An arginine in a loop of the target, a putative transposase from Pseudomonadota, reaches between the two chains of an antibody Fv designed against it. All structures and outcomes described here are computed, and none rests on a binding measurement.

Target sequence: MREKNDPSDLSRERFEQIRPILEQARKRTKPVTVDMYEVWCAVLYLLRTRCPWRALPSDFPKWRTVHSYFAKWSEVDDEGMSLLERALKKWLSENLSG

Starting design: VH: DVQLQESGPSLVKPSQTLSLTCSVTGDSISSGYWSWIRKFPGNRLEYMGFVFDKGTKYYNPSLKSRISITRDTSKNQYYLDLNSVTTEDTATYYCANGGLDYWGQGTLVTVSA VL: DIVLTQSPATLSVTPGNSVSLSCRASQSVTGSLHWYQQKSHESPRLLIKYGFFGESGIPSRFSGSGSGTDFTLSINSVETEDFGMYFCQQEDSNLSTFGGGTKLEIK

Residues are numbered sequentially along each chain, not by an antibody scheme. The arginine, target R50, forms a salt bridge with light-chain E91 and hydrogen bonds with light-chain Y36 and Q89. The heavy chain covers its loop, while the light chain extends across the neighbouring helices.

## Light-chain S32Y/F53W

In predicted binding, the light-chain S32Y/F53W variant underperforms the starting design. In CDR-L1, Y32 packs against target W53 where serine made a hydrogen bond. In CDR-L2, the new tryptophan meets target L92 instead of L88, and light-chain framework residue S67 loses contact with target V76. The larger rings may displace the light chain, but their effects cannot be separated.

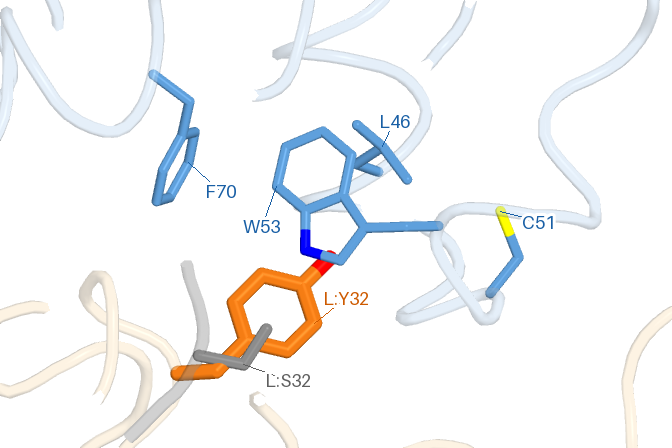
Light-chain S32Y, old side chain in gray and new in orange, with target L46, C51, W53 and F70 in blue. Here and below, any dashes link polar atoms that lie close in one sampled model; the description keeps to bonds found in a majority of the models.

## Heavy-chain G99T/light-chain H34N

Heavy-chain G99T/light-chain H34N is evaluated against the starting design, and the prediction for binding is strongly unfavorable. Originally, the backbone of G99 in CDR-H3 hydrogen-bonds to target R50, and H34 in CDR-L1 lies against the same arginine. The variant cannot be placed reliably on the target, so disruption of this pocket is only an inference.

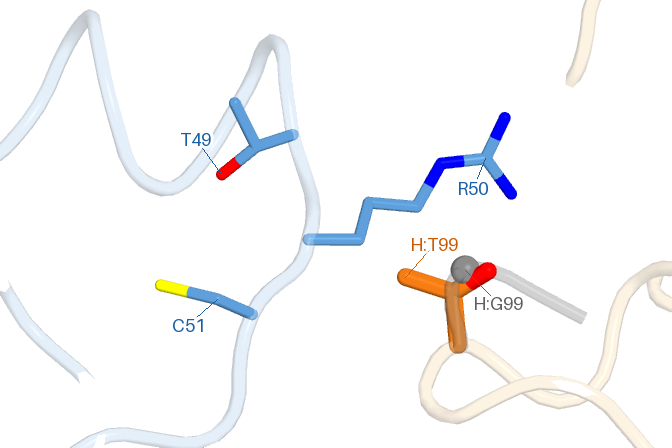
Heavy-chain G99T beside target T49, R50 and C51.

## Light-chain F52Q

Light-chain F52Q is predicted to make the starting design bind worse. This CDR-L2 phenylalanine rests on target L84, E85 and L88; glutamine exchanges that packing for a hydrogen bond to target S82. Light-chain F53 picks up target L84, but light-chain S67 loses target V76. A polar contact seems a poor replacement for a ring covering leucines.

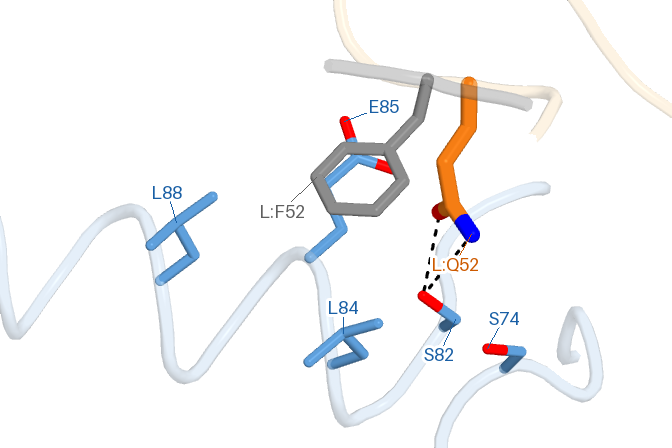
Light-chain F52Q with target S74, S82, L84, E85 and L88.

## Heavy-chain Y33S

Modelled binding by the heavy-chain Y33S variant trails that of the starting design. The CDR-H1 tyrosine lies along target R50, C51 and P52 and hydrogen-bonds to the R50 backbone, whereas serine reaches only P52. Light-chain S67 also loses its hydrogen bond to target V76. New packing, of heavy-chain F52 and Y58 against target R54 and light-chain L46 against target R50, apparently fails to compensate.

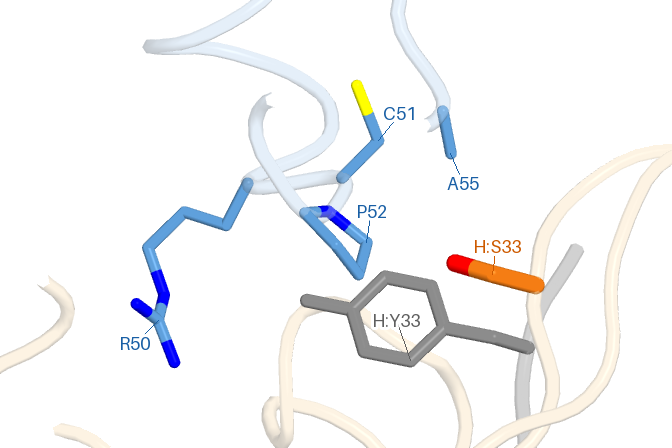
Heavy-chain Y33S with target R50, C51, P52 and A55.

## Heavy-chain L100N

The heavy-chain L100N variant's computed binding parallels that of the starting design, and the substitution is not kept. Leucine and asparagine alike only graze target R50 from CDR-H3, which probably explains why the change in polarity matters little.

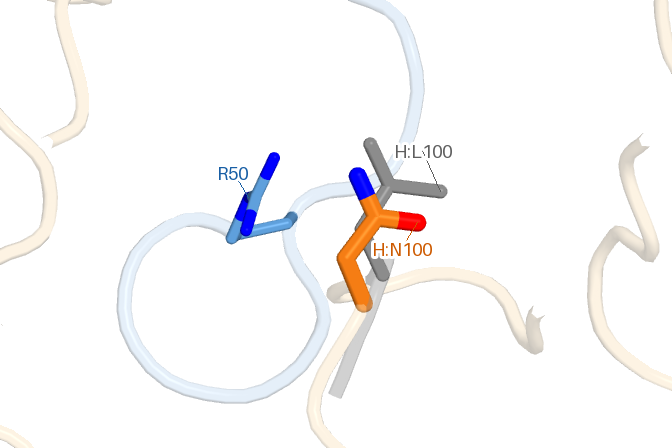
Heavy-chain L100N near target R50.

## Light-chain F53T

For light-chain F53T, the predicted effect on binding is unfavorable relative to the starting design. Phenylalanine leans on target L88, but threonine finds no lasting contact, and the adjacent light-chain F52 loses target L84. The short side chain seems unable to reach this hydrophobic patch or to support its neighbour there.

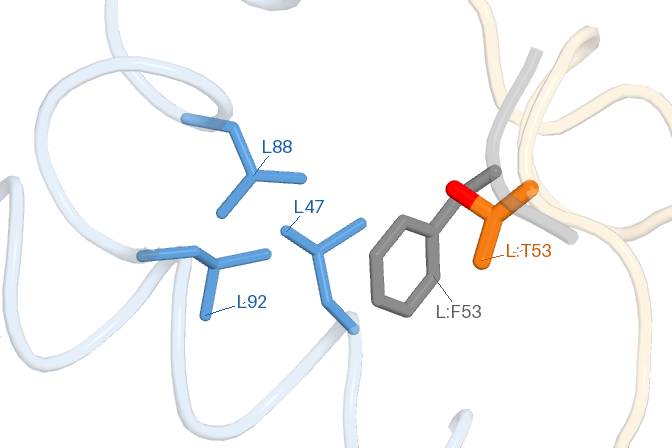
Light-chain F53T with target L47, L88 and L92.

## Light-chain T30V/D92E

Light-chain T30V/D92E is predicted to make the starting design bind better, and both substitutions are carried forward. In CDR-L1, T30 hydrogen-bonds to target H67 and touches A71. Valine, similar in shape but nonpolar, gives up the bond and packs against both F70 and A71. In CDR-L3, where D92 had no stable contact, the longer glutamate lies against target H67 and hydrogen-bonds to it.

Light-chain S67 also gains a hydrogen bond to the backbone of target S74 while losing its packing against V76. The substitutions look complementary, one extending hydrophobic contact as the other takes over the histidine, but neither is tested alone.

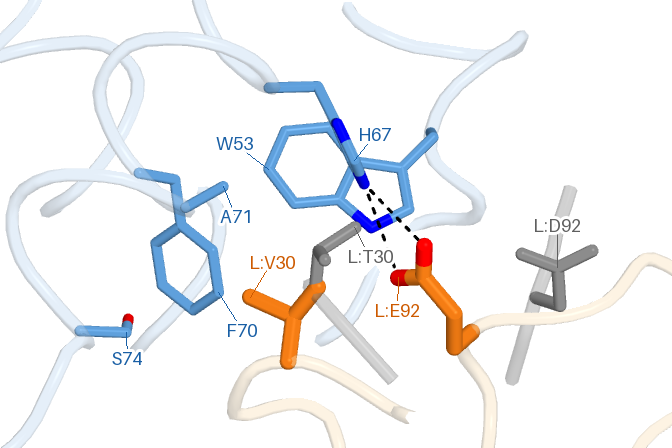
Light-chain T30V/D92E with target W53, H67, F70, A71 and S74.

## Light-chain Y50P/F52W

Expected binding by the light-chain Y50P/F52W variant falls far behind that of the best design so far. Y50 in CDR-L2 hydrogen-bonds to the backbone of target L46 and nestles among L46, L47, R50 and F70, while light-chain F52 covers target L84, E85 and L88. No dependable complex emerges for the variant. Proline could distort the loop and tryptophan could crowd the helix, but the cause is unresolved.

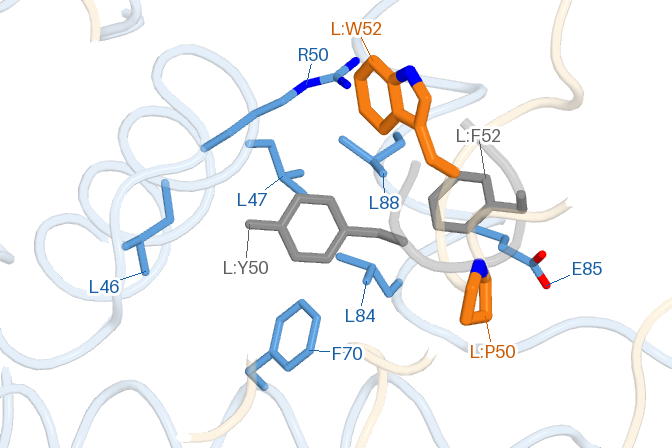
Light-chain Y50P/F52W with target L46, L47, R50, F70, L84, E85 and L88.

## Light-chain Y50H

The light-chain Y50H variant greatly underperforms the best design so far in predicted binding. Changing this position alone is enough to leave the antibody's placement uncertain. Histidine is aromatic but shorter and more polar than tyrosine, and presumably cannot both fill the space beside target L47 and F70 and reach the L46 backbone.

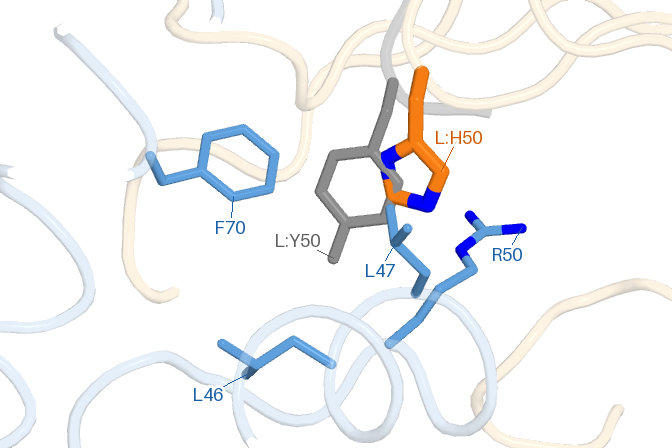
Light-chain Y50H with target L46, L47, R50 and F70.

## Light-chain N94E

Light-chain N94E is evaluated against the best design so far, and the prediction for binding is favorable. This CDR-L3 asparagine, hydrogen-bonded to target R54 at the start, only brushes it once T30V/D92E is present. Glutamate forms a salt bridge with R54, and its added reach and negative charge are the likely source of the gain. N94E is carried forward.

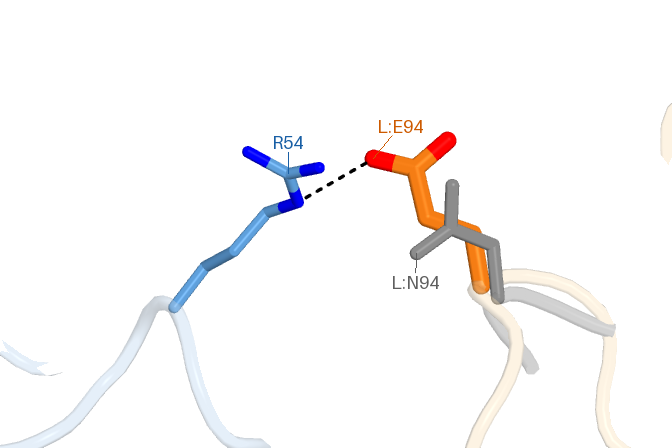
Light-chain N94E beside target R54.

## Heavy-chain Y58F/light-chain S32N

With heavy-chain Y58F/light-chain S32N, the antibody is expected to bind much like the best design so far, and the pair is not kept. Heavy-chain position 58, in CDR-H2, has no persistent target contact with either ring. Light-chain S32 by now only skims target W53 and F70, whereas asparagine packs against W53 and hydrogen-bonds to it. Meanwhile, heavy-chain Y33 loses its hydrogen bond and packing with target R50, so gain and loss may cancel.

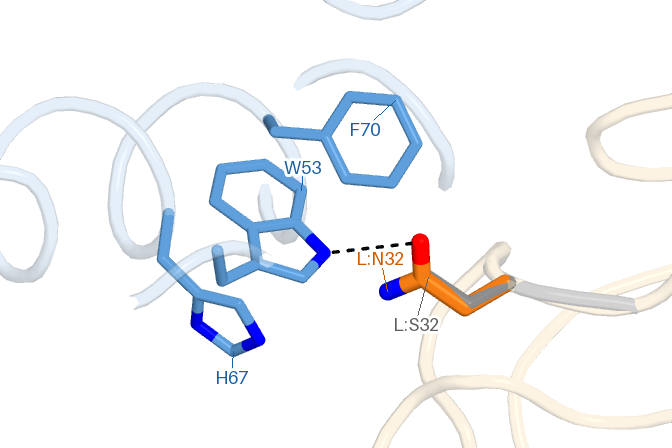
Light-chain S32N with target W53, H67 and F70.

## Light-chain Y50S

Computed binding by the light-chain Y50S variant trails that of the best design so far by a wide margin. No trustworthy arrangement of the complex is found. Serine retains a hydroxyl but lacks the ring that fits among target L46, L47, R50 and F70. Together with histidine and proline, it suggests that this site needs tyrosine's bulk and reach.

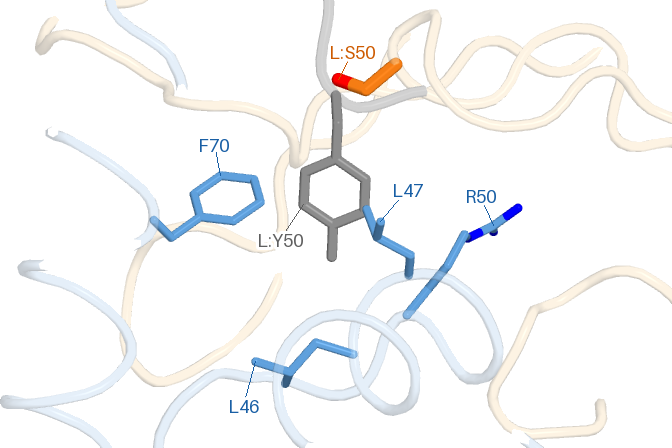
Light-chain Y50S with target L46, L47, R50 and F70.

## Heavy-chain Y33F

The heavy-chain Y33F variant's predicted binding parallels that of the best design so far, which keeps its tyrosine. Phenylalanine loses the hydrogen bond to the target R50 backbone but still covers R50, C51 and P52, and light-chain E94 adds packing against target R54. Set beside Y33S, this implies that the ring matters more than the hydroxyl.

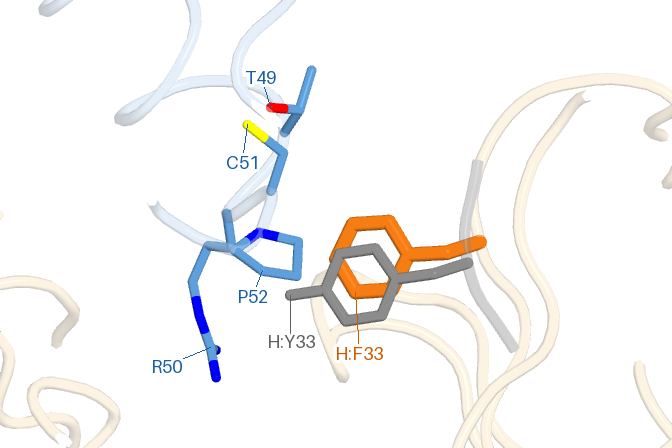
Heavy-chain Y33F with target T49, R50, C51 and P52.

## Heavy-chain G99T/light-chain H34Q

For heavy-chain G99T/light-chain H34Q, the modelled effect on binding is strongly unfavorable relative to the best design so far. Both original residues contact target R50, and replacing them again yields no reliable complex. Threonine, common to both attempts, may crowd the arginine or disfavor a backbone shape that glycine allows. Losing the histidine could equally be responsible.

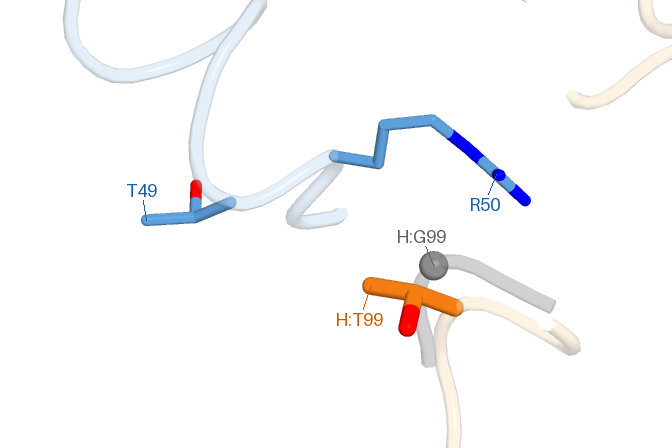
Heavy-chain G99T beside target T49 and R50.

## Light-chain K49T/F53R

Light-chain K49T/F53R is predicted to make the best design so far bind much worse. The framework lysine hydrogen-bonds to the backbone of target L47 and flanks R50, while threonine scarcely reaches R50. The new arginine takes over the backbone bond and packs against L47, but leaves target L88 and L92, which phenylalanine covered. Light-chain E94 gains packing against target R54. Uncovering the leucines and loosening the R50 pocket may both contribute.

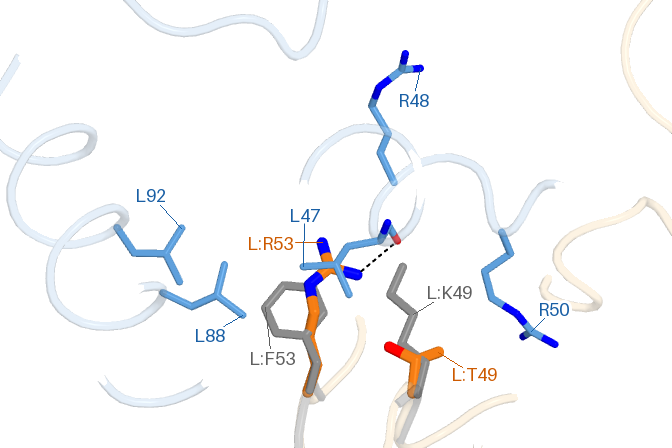
Light-chain K49T/F53R with target L47, R48, R50, L88 and L92.

## Heavy-chain K57I

Predicted binding by the heavy-chain K57I variant resembles that of the best design so far, and the substitution is not kept. Neither side chain at this CDR-H2 position engages the target consistently, so the lost charge probably has little bearing on the interface.

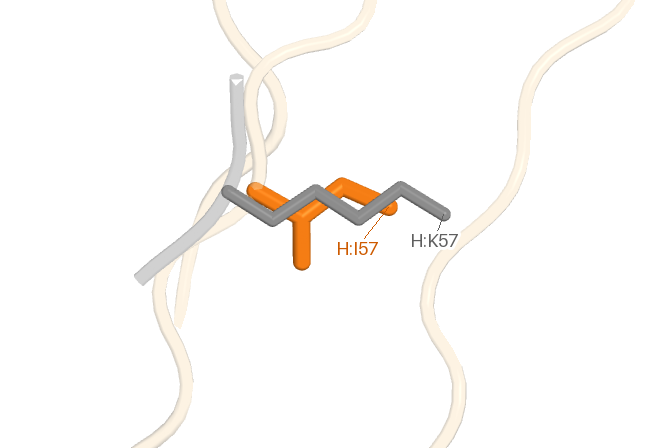
Heavy-chain K57I, with no target residue near enough to be drawn.

## What the target asks of a binder

The best design overall carries light-chain T30V/D92E/N94E and an unchanged heavy chain. It is predicted to bind far better than the starting design, with moderate confidence in the modelled interface.

Final design: VH: DVQLQESGPSLVKPSQTLSLTCSVTGDSISSGYWSWIRKFPGNRLEYMGFVFDKGTKYYNPSLKSRISITRDTSKNQYYLDLNSVTTEDTATYYCANGGLDYWGQGTLVTVSA VL: DIVLTQSPATLSVTPGNSVSLSCRASQSVVGSLHWYQQKSHESPRLLIKYGFFGESGIPSRFSGSGSGTDFTLSINSVETEDFGMYFCQQEESELSTFGGGTKLEIK

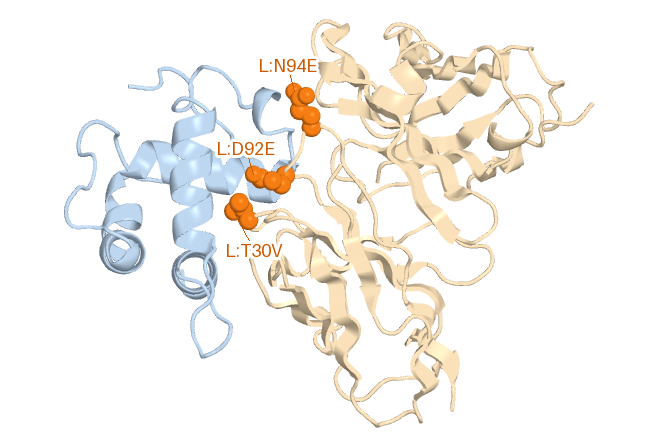
The final complex, with the target pale blue, the binder pale orange and side chains that differ from the start as orange spheres.

The predictions favor a binder that encloses target R50. Light-chain E91 supplies the opposite charge, light-chain Y36 and Q89 and the heavy-chain G99 backbone supply hydrogen bonds, and light-chain H34 and K49 line the pocket. Heavy-chain position 33 calls for an aromatic ring over the loop, either tyrosine or phenylalanine.

Along the helices, they favor tyrosine at light-chain position 50 and phenylalanines at 52 and 53 over the target's leucines. The predicted gains lie outside this core: a small hydrophobic residue at light-chain position 30 together with glutamate at 92, facing target F70, A71 and H67, and glutamate at light-chain position 94, facing target R54.

The substitutions tried at heavy-chain positions 57, 58 and 100 appear to offer little. The predictions argue against replacing light-chain Y50, removing the ring at heavy-chain position 33, setting polar side chains against the leucine patch, or changing heavy-chain G99 and light-chain H34 together.